The target is an arsenate reductase family protein.

Target sequence: MYDFYEYPKCSTCRKAKATLDNLDIDYKAIDIKLNPPTAEQFEKWFEEVPVKKFFNTSGLVYREMGLKDKLADLNEHEAAELLASNGMLVKRPLMVKDNKIVLIGFKEEAYQALAQ

Starting nanobody, numbered sequentially along the chain rather than by an antibody scheme: DVQLVESGGGSVQAGGSLRLSCAASGKTWLIDAMGWFRQAPGKEREGVAAGNTDDGRTYYADSVKGRFTVSLDNAENTVYLQMNSLKPEDTALYYCAAFVIADGEDPLNGRPDYWGQGTQVTVSS

Structure prediction before any mutation:
Amino acid sequence: MYDFYEYPKCSTCRKAKATLDNLDIDYKAIDIKLNPPTAEQFEKWFEEVPVKKFFNTSGLVYREMGLKDKLADLNEHEAAELLASNGMLVKRPLMVKDNKIVLIGFKEEAYQALAQ
Amino acid sequence: DVQLVESGGGSVQAGGSLRLSCAASGKTWLIDAMGWFRQAPGKEREGVAAGNTDDGRTYYADSVKGRFTVSLDNAENTVYLQMNSLKPEDTALYYCAAFVIADGEDPLNGRPDYWGQGTQVTVSS
Repeated sequence: MYDFYEYPKCSTCRKAKATLDNLDIDYKAIDIKLNPPTAEQFEKWFEEVPVKKFFNTSGLVYREMGLKDKLADLNEHEAAELLASNGMLVKRPLMVKDNKIVLIGFKEEAYQALAQ
Repeated sequence: DVQLVESGGGSVQAGGSLRLSCAASGKTWLIDAMGWFRQAPGKEREGVAAGNTDDGRTYYADSVKGRFTVSLDNAENTVYLQMNSLKPEDTALYYCAAFVIADGEDPLNGRPDYWGQGTQVTVSS
């Protein structure tokens, strides 16, 4: 059973959800704005995935905060706290299983590989 | 992590062609763009060509437009560089590069997150 973190109004998330449904993959949808992952979860995930991959770099909040120039100055704890504080900063969709990152963003080939 | 392995380099006379390949392995779902940089002796590393793995957009340095073609095989996690009409000034060590973030800008203006070992291309007159 996957945790599928999404923003329901996001077209990319709708495509990913439709792909999961077509593959008959079980998931629990979680609204990332209302229930973002915790800072503790992000810190654990940073052990396996570059910190910057978790940020929604095309998002308005990211750009308004000027994070492109500031992200290198944050330690992992600070980055995790920031991501947990505002789910709109988080890259979506996220696929999580057993508290491990499976996929970030939507890539058709990567989602198709989940069924194999 | 992501590993990149180049192949296809070699020596060719001016006007000739070569095709470079670069296969990505590991956590390849991290990759948003792949491409090629090169470094001639005594010069700084420069962008050559790149492609976005999601929308397939391609980007080229002015010096190679019309002669080089970058292409992506997402199923094989592989990027190719077809180099035609080669000139002696194309002589360089060619590096495969991968980008974790592609935010709609030209990847050649950014800093890659992963590098290959490089493959030598030598073009004799």

Every structure and outcome here comes from computational prediction, and none has been measured in an assay.

## Step 1: Leu30Trp/Ile101Gln

In the starting binder, which is the first template, Leu30 of CDR1 rests against target Pro50 and Lys53, and its backbone hydrogen-bonds to that lysine. Binder Ile101, in CDR3, lies against target Lys52, Lys53 and Thr57. With Leu30Trp/Ile101Gln, predicted affinity for the target falls sharply.

The variant has no reliable modelled position on the target. Tryptophan may crowd the space beside Pro50, or polar glutamine may be a poor partner for the hydrocarbon stems of the lysines. The template is unchanged.

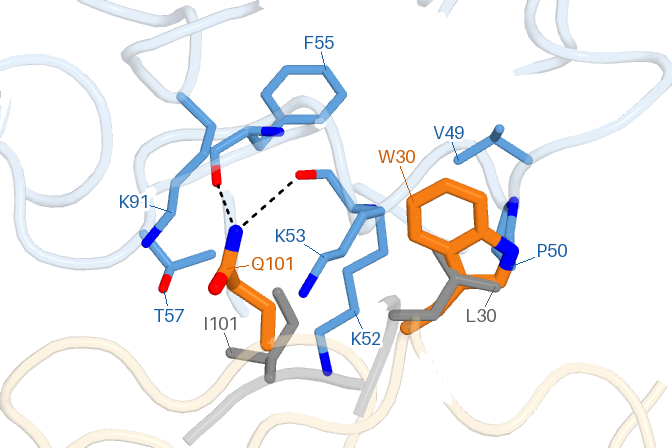
Leu30Trp/Ile101Gln near target Pro50, Lys52, Lys53 and Thr57, with old side chains in gray, new ones in orange and target residues in blue. The close-ups each come from a single predicted structure, whose polar contacts are dashed; some don't hold up in repeat predictions, and the text doesn't count them.

## Step 2: Thr53His/Tyr114Phe

Binder Thr53, in CDR2, hydrogen-bonds to Lys107 in a target loop, while Tyr114 of CDR3 only grazes target Pro50. Thr53His/Tyr114Phe is predicted to yield a much looser binder.

No dependable pose emerges. A histidine ring may not fit where the small threonine meets the lysine, but the loss of the tyrosine hydroxyl could also matter. Neither substitution is kept.

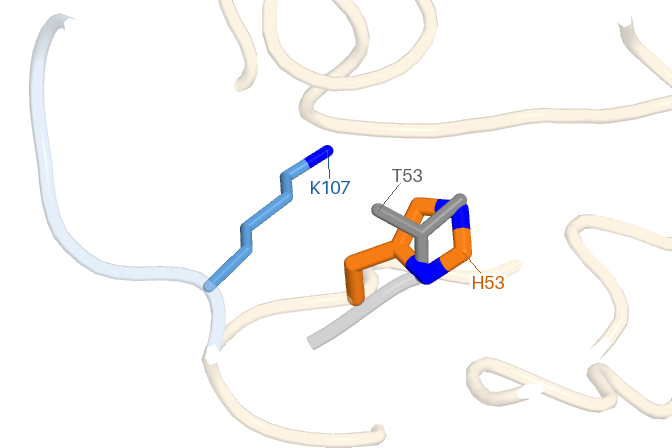
Thr53His beside target Lys107.

## Step 3: Ile101Gln/Asp113Gln

Binder Ile101 lies across target Lys52, Lys53 and Thr57, and Asp113 of CDR3 forms a salt bridge with the same Lys52. Upon Ile101Gln/Asp113Gln, the complex is expected to form far less readily.

The binding mode is uncertain. The pair takes away both a nonpolar neighbour and a negative charge from Lys52, and either loss could explain the drop. The starting binder remains the template.

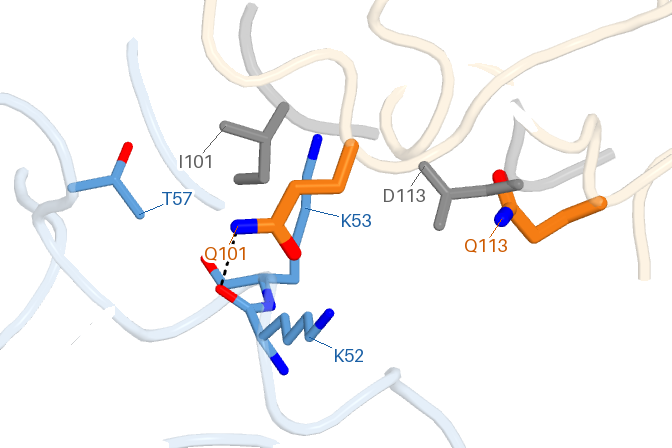
Ile101Gln/Asp113Gln with target Lys52, Lys53 and Thr57.

## Step 4: Val100Phe/Asp106Leu

Val100 of the binder's CDR3 touches Lys53 in a target helix and hydrogen-bonds to it through the backbone. Asp106, in the same loop, has no lasting contact with the target. The Val100Phe/Asp106Leu variant shows greatly reduced predicted binding.

It cannot be placed on the target with confidence. An aromatic ring may be too large so close to the backbone hydrogen bond, or leucine at 106 may alter the shape of CDR3. Both are dropped.

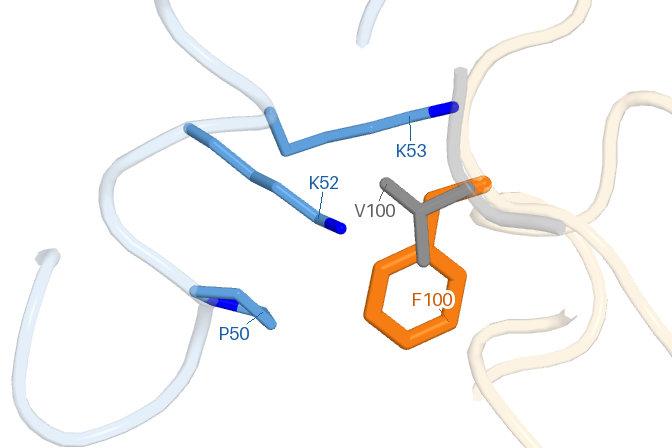
Val100Phe next to target Pro50, Lys52 and Lys53.

## Step 5: Thr53Glu

This substitution replaces the binder threonine that hydrogen-bonds to target Lys107. In the prediction, Thr53Glu renders the binder far less sticky toward the target.

Glutamate could in principle pair with the lysine, yet no trustworthy complex results. Together with the histidine variant, this suggests that the site suits a small side chain, and that opposite charge alone is not enough. Thr53 stays.

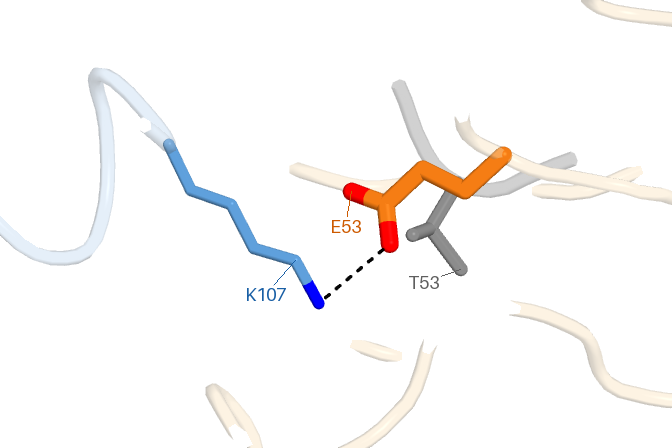
Thr53Glu beside target Lys107.

## Step 6: Ile101Val

Binder Ile101, which contacts target Lys52, Lys53 and Thr57, is shortened by one carbon. With Ile101Val, affinity for the target is predicted to increase.

Val101 touches only Lys52 in this model, so added contact does not explain the gain. A smaller side chain that is still branched and nonpolar may let CDR3 settle more comfortably against the helix. This variant becomes the template.

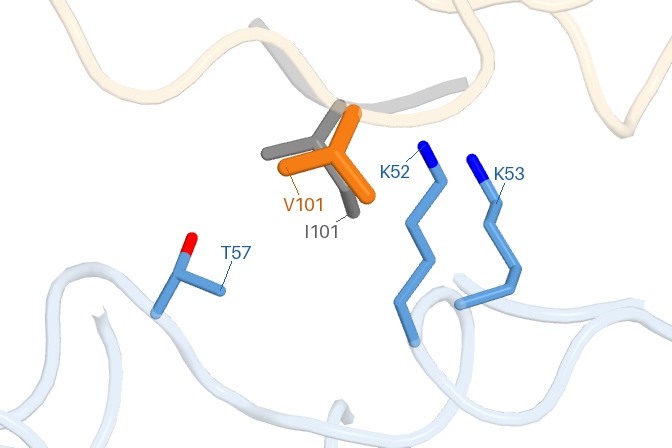
Ile101Val with target Lys52, Lys53 and Thr57.

## Step 7: Leu30Asp/Asp113Glu

Binder Leu30 sits against target Pro50 and Lys53, and binder Asp113 pairs with target Lys52. Applied to the new template, Leu30Asp/Asp113Glu yields a far looser binder in the computation.

The modelled pose is unreliable. Aspartate puts a charge where leucine offered a nonpolar surface, which is probably costly. Glutamate keeps the charge at 113, but its extra length might misplace the salt bridge. The pair is set aside.

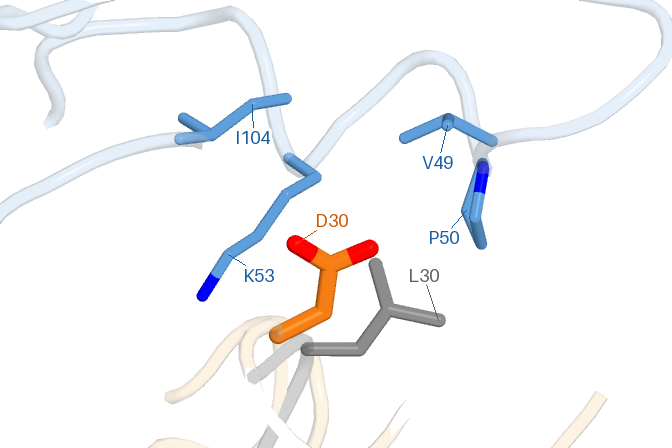
Leu30Asp, with the variant laid onto the earlier design's pose, near target Val49, Pro50, Lys53 and Ile104.

## Step 8: Tyr114Asn

Binder Tyr114 makes only glancing contact with target Pro50. Upon Tyr114Asn, the complex is predicted to form much less readily.

No convincing pose is found, and so faint a contact hardly accounts for that. The tyrosine may instead support the base of CDR3. The only other replacement, phenylalanine, came in a pair that also fared badly, so it is unclear whether the ring alone would suffice. Tyr114 is retained.

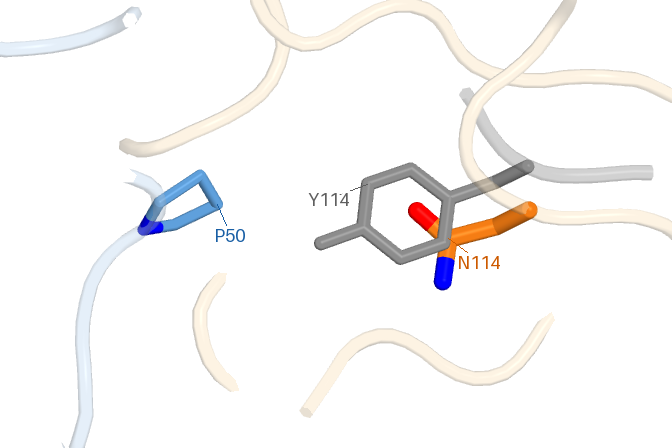
Tyr114Asn near target Pro50.

## Step 9: Leu30Val/Asp103Gln

Binder Leu30 contacts target Pro50 and Lys53, and in this template Asp103 of CDR3 forms a salt bridge with Lys68 in a target helix. The Leu30Val/Asp103Gln variant shows strongly reduced binding in the prediction.

Val30 keeps the backbone hydrogen bond to Lys53 but loses leucine's packing. Gln103 leaves Lys68 to lie against target Thr57 and hydrogen-bond to its backbone, and binder Trp29 picks up target Val49. These new contacts apparently do not make up for the lost packing and charge pairing. The template stands.

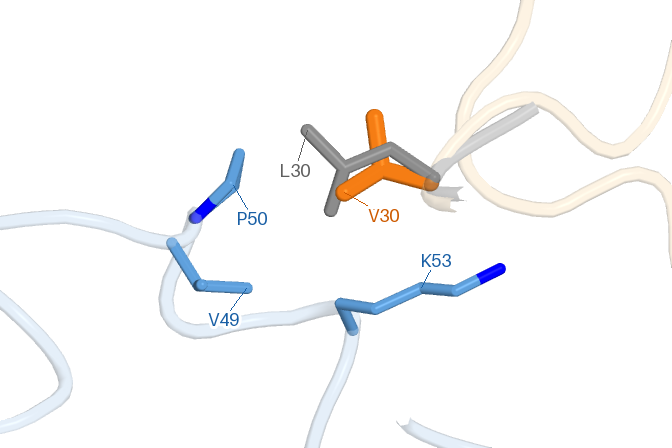
Leu30Val with target Val49, Pro50 and Lys53.

## Step 10: Val100Ile/Val101Thr

Binder Val100 meets target Lys53 through packing and a backbone hydrogen bond, and binder Val101 rests on target Lys52. Val100Ile/Val101Thr is expected to render the binder less sticky toward the target.

Ile100 keeps the hydrogen bond and spreads over Pro50, Lys52 and Lys53, while Thr101 touches target Thr57 in place of Lys52. Threonine has nearly the shape of valine, so its hydroxyl is a plausible cause, though this pair alone cannot show it. The variant is not adopted.

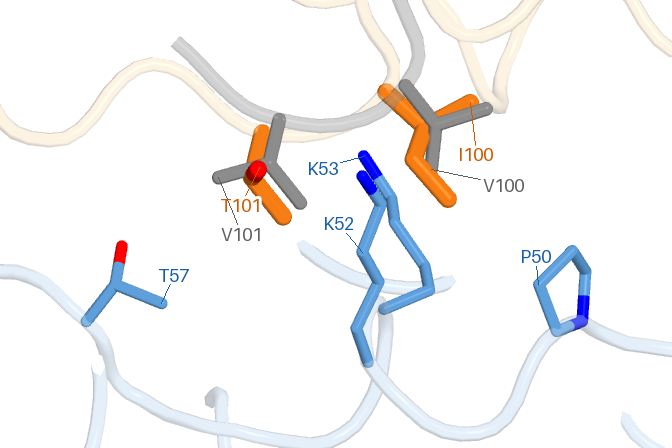
Val100Ile/Val101Thr among target Pro50, Lys52, Lys53 and Thr57.

## Step 11: Thr28Tyr/Asp106Asn

Neither Thr28 in the binder's CDR1 nor Asp106 in its CDR3 touches the target consistently. With Thr28Tyr/Asp106Asn, computed affinity for the target rises.

Tyr28 reaches Ala110 in a target helix, Asn106 stays out of contact, and binder Asp32 loses its salt bridge with target Lys107. The small alanine may leave room for a ring to lie against the helix, although removing the charge at 106 could also contribute. Both substitutions enter the template.

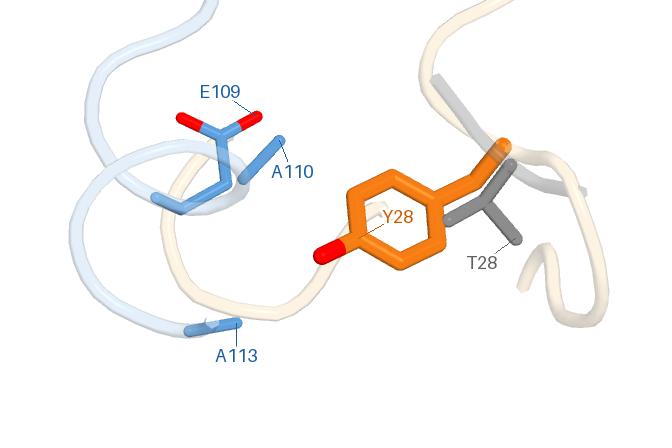
Thr28Tyr alongside target Glu109, Ala110 and Ala113.

## Step 12: Val100Ile

In the current template, binder Val100 touches target Lys52 and Lys53 and keeps its backbone hydrogen bond to Lys53. Val100Ile alone yields a binder predicted to be about equivalent to the template.

Ile100 adds contact with target Pro50, but binder Leu30 loses its own contact with that proline. The two side chains seem to trade the same patch of surface, with no net gain. The template keeps valine.

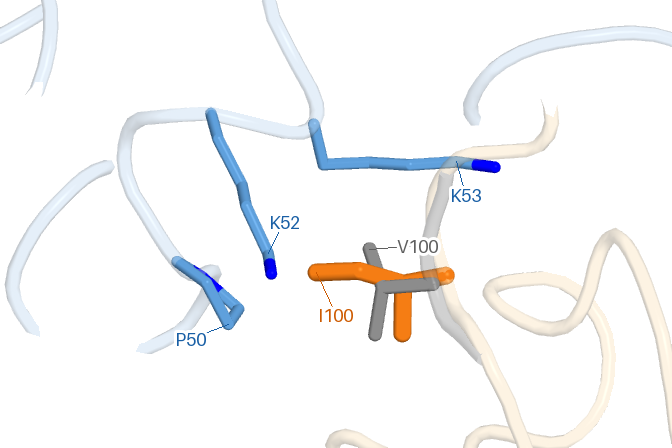
Val100Ile with target Pro50, Lys52 and Lys53.

## Step 13: Val100Ile/Ala102His

The same substitution at Val100, beside target Lys52 and Lys53, is combined with one at Ala102, a CDR3 residue with no persistent target contact. Upon Val100Ile/Ala102His, the complex is expected to form about as readily as before.

Ile100 again takes over Pro50 from binder Leu30, and His102 does not engage the target. Comparison with step 12 suggests that histidine is tolerated here but adds nothing. Neither is carried forward.

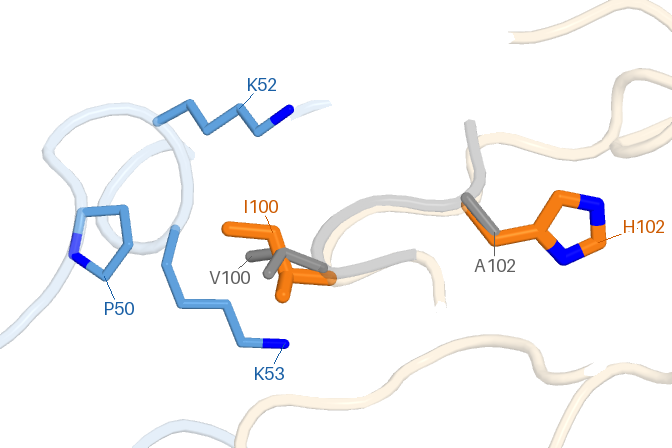
Val100Ile/Ala102His near target Pro50, Lys52 and Lys53.

## Step 14: Tyr28Thr/Trp29Val

Binder Tyr28 rests on target Ala110, and its CDR1 neighbour Trp29 covers a target strand made of Ile101, Val102, Leu103 and Ile104. The Tyr28Thr/Trp29Val variant shows far weaker predicted binding.

The prediction no longer settles on a credible pose. Earlier templates docked with Thr28, so suspicion falls mainly on Trp29Val, since valine is probably too small to cover this hydrophobic stretch. Both aromatic residues stay.

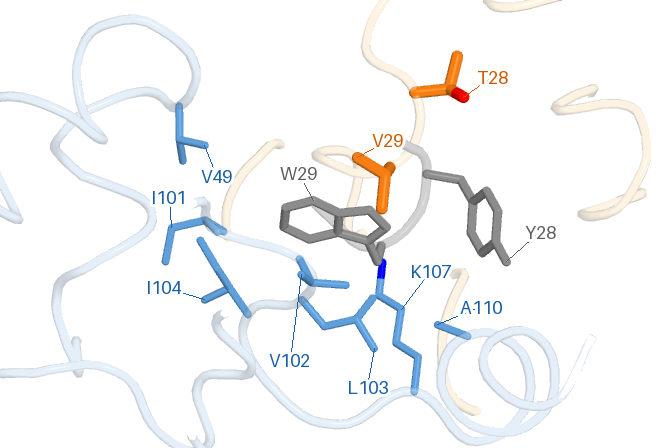
Tyr28Thr/Trp29Val by target Ile101, Val102, Leu103, Ile104 and Ala110.

## Step 15: Tyr28Asp/Asp103Asn

Binder Tyr28 contacts target Ala110, and binder Asp103 pairs with target Lys68. In the model, Tyr28Asp/Asp103Asn makes the binder less sticky toward the target.

Asp28 has no regular contact. Asn103 turns to target Thr57, touching it and forming a hydrogen bond, while binder Val101 loses the contact it has with that threonine in the template. As in step 9, an amide at 103 trades Lys68 for Thr57, which may be a poor exchange, but losing the tyrosine could matter as much. The template is unchanged.

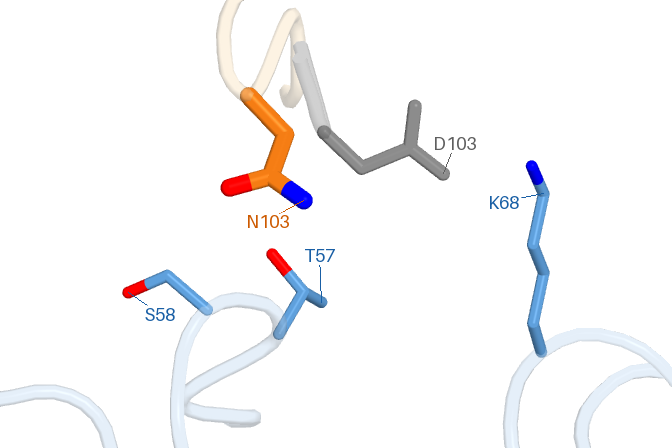
Asp103Asn with target Thr57, Ser58 and Lys68.

## Step 16: Val101Thr/Asn109Gly

Binder Val101 lies against target Lys52 and Thr57, whereas Asn109 of CDR3 makes no stable contact. With Val101Thr/Asn109Gly, affinity for the target is predicted to decrease.

Thr101 keeps only Lys52, and Gly109 remains clear of the target. Binder Asp103 gives up its salt bridge with Lys68 to touch and hydrogen-bond to target Thr57. Both Thr101 variants fall behind, which suggests a nonpolar preference at 101, though glycine may also loosen the loop. Neither substitution is kept.

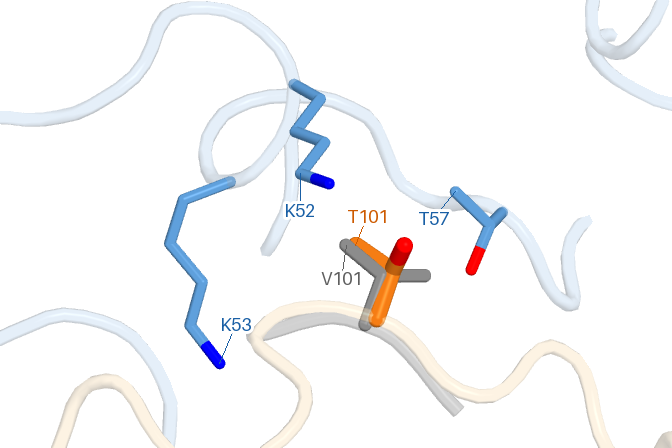
Val101Thr with target Lys52, Lys53 and Thr57.

## Step 17: Ala33Val/Val100Ile

Ala33 of the binder's CDR1 has no sustained target contact, and binder Val100 sits against target Lys52 and Lys53. Applied together, Ala33Val/Val100Ile yields a tighter binder in the prediction.

Ile100 keeps the backbone hydrogen bond and again replaces binder Leu30 at target Pro50, while Val33 does not reach the target. Since Val100Ile alone made no clear difference on this template, the gain appears to need Val33, by itself or together with Ile100. The contacts do not show why, but valine may brace the loops from within. This variant becomes the template.

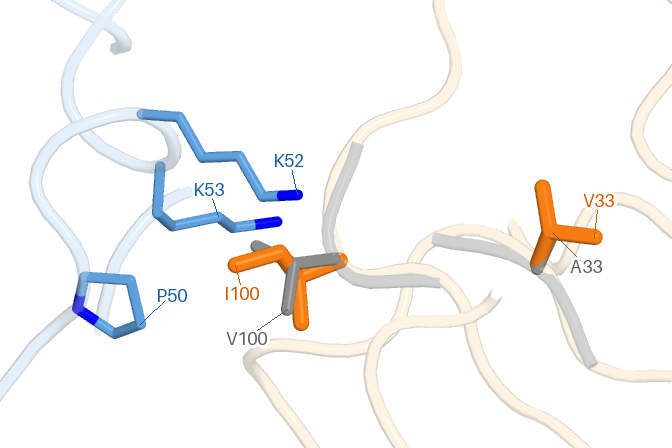
Ala33Val/Val100Ile near target Pro50, Lys52 and Lys53.

## Step 18: Trp29Phe/Ile100Tyr

Binder Trp29 covers the target strand from Ile101 to Ile104, and binder Ile100 contacts target Pro50, Lys52 and Lys53. Upon Trp29Phe/Ile100Tyr, the modelled complex forms far less readily.

Both new residues keep their predecessors' partners, including the backbone hydrogen bond to Lys53. Binder Tyr28 leaves target Ala110, while binder Asn74 gains contact with target Glu109 and binder Val101 with Lys53. These shifts do not readily explain so large a drop. Phenylalanine may cover the strand less fully, or a ring at 100 may displace the binder, as suspected in step 4. The pair is discarded.

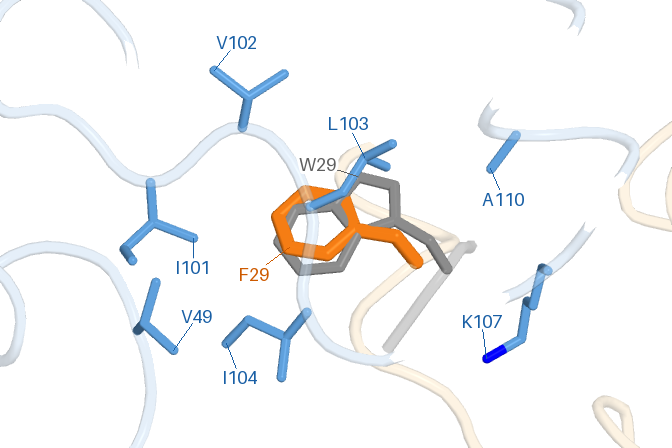
Trp29Phe against target Ile101, Val102, Leu103 and Ile104.

## The resulting design

The best design is the template from step 17, carrying Thr28Tyr/Ala33Val/Val100Ile/Ile101Val/Asp106Asn. It is predicted to bind far better than the starting nanobody, and its interface is modelled with confidence.

Final sequence: DVQLVESGGGSVQAGGSLRLSCAASGKYWLIDVMGWFRQAPGKEREGVAAGNTDDGRTYYADSVKGRFTVSLDNAENTVYLQMNSLKPEDTALYYCAAFIVADGENPLNGRPDYWGQGTQVTVSS

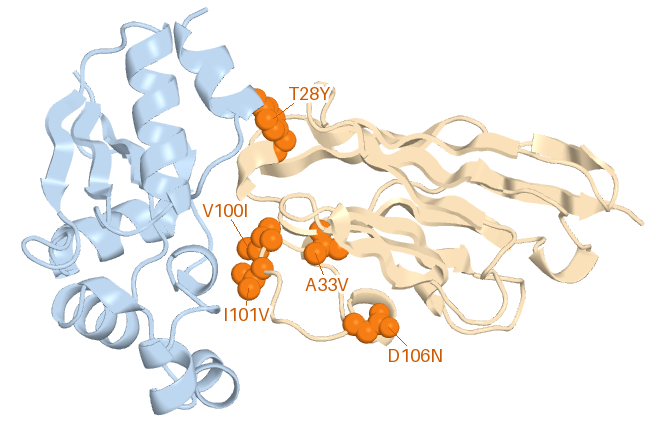
The whole final complex, with the target in pale blue, the binder in pale orange and the side chains that differ from the start as orange spheres.

## What the target wants from a binder

The predictions favor a large aromatic residue, Trp29, over the target strand from Ile101 to Ile104, with Tyr28 beside it on target Ala110. Around target Pro50, Lys52, Lys53 and Thr57 they favor aliphatic binder residues: leucine at 30, valine or isoleucine at 100, and valine at 101. The backbones of 30 and 100 hydrogen-bond to Lys53.

Acidic binder residues meet the target's lysines, with Asp32 at Lys53, Asp113 at Lys52, and Asp103 and Glu105 at Lys68. Target Lys107 hydrogen-bonds to the small Thr53 and the backbone of Ile31, while binder Lys27 bonds to the backbone of target Glu48. Val33 and Tyr114 are also favored, despite little or no direct contact.

The clearest substitutions to avoid are Thr53Glu and Tyr114Asn, each predicted to be very damaging on its own. Evidence from paired substitutions, which is less certain, also argues against shrinking Trp29, replacing Leu30, placing a ring at 100 or a polar residue at 101, and altering Asp103 or Asp113.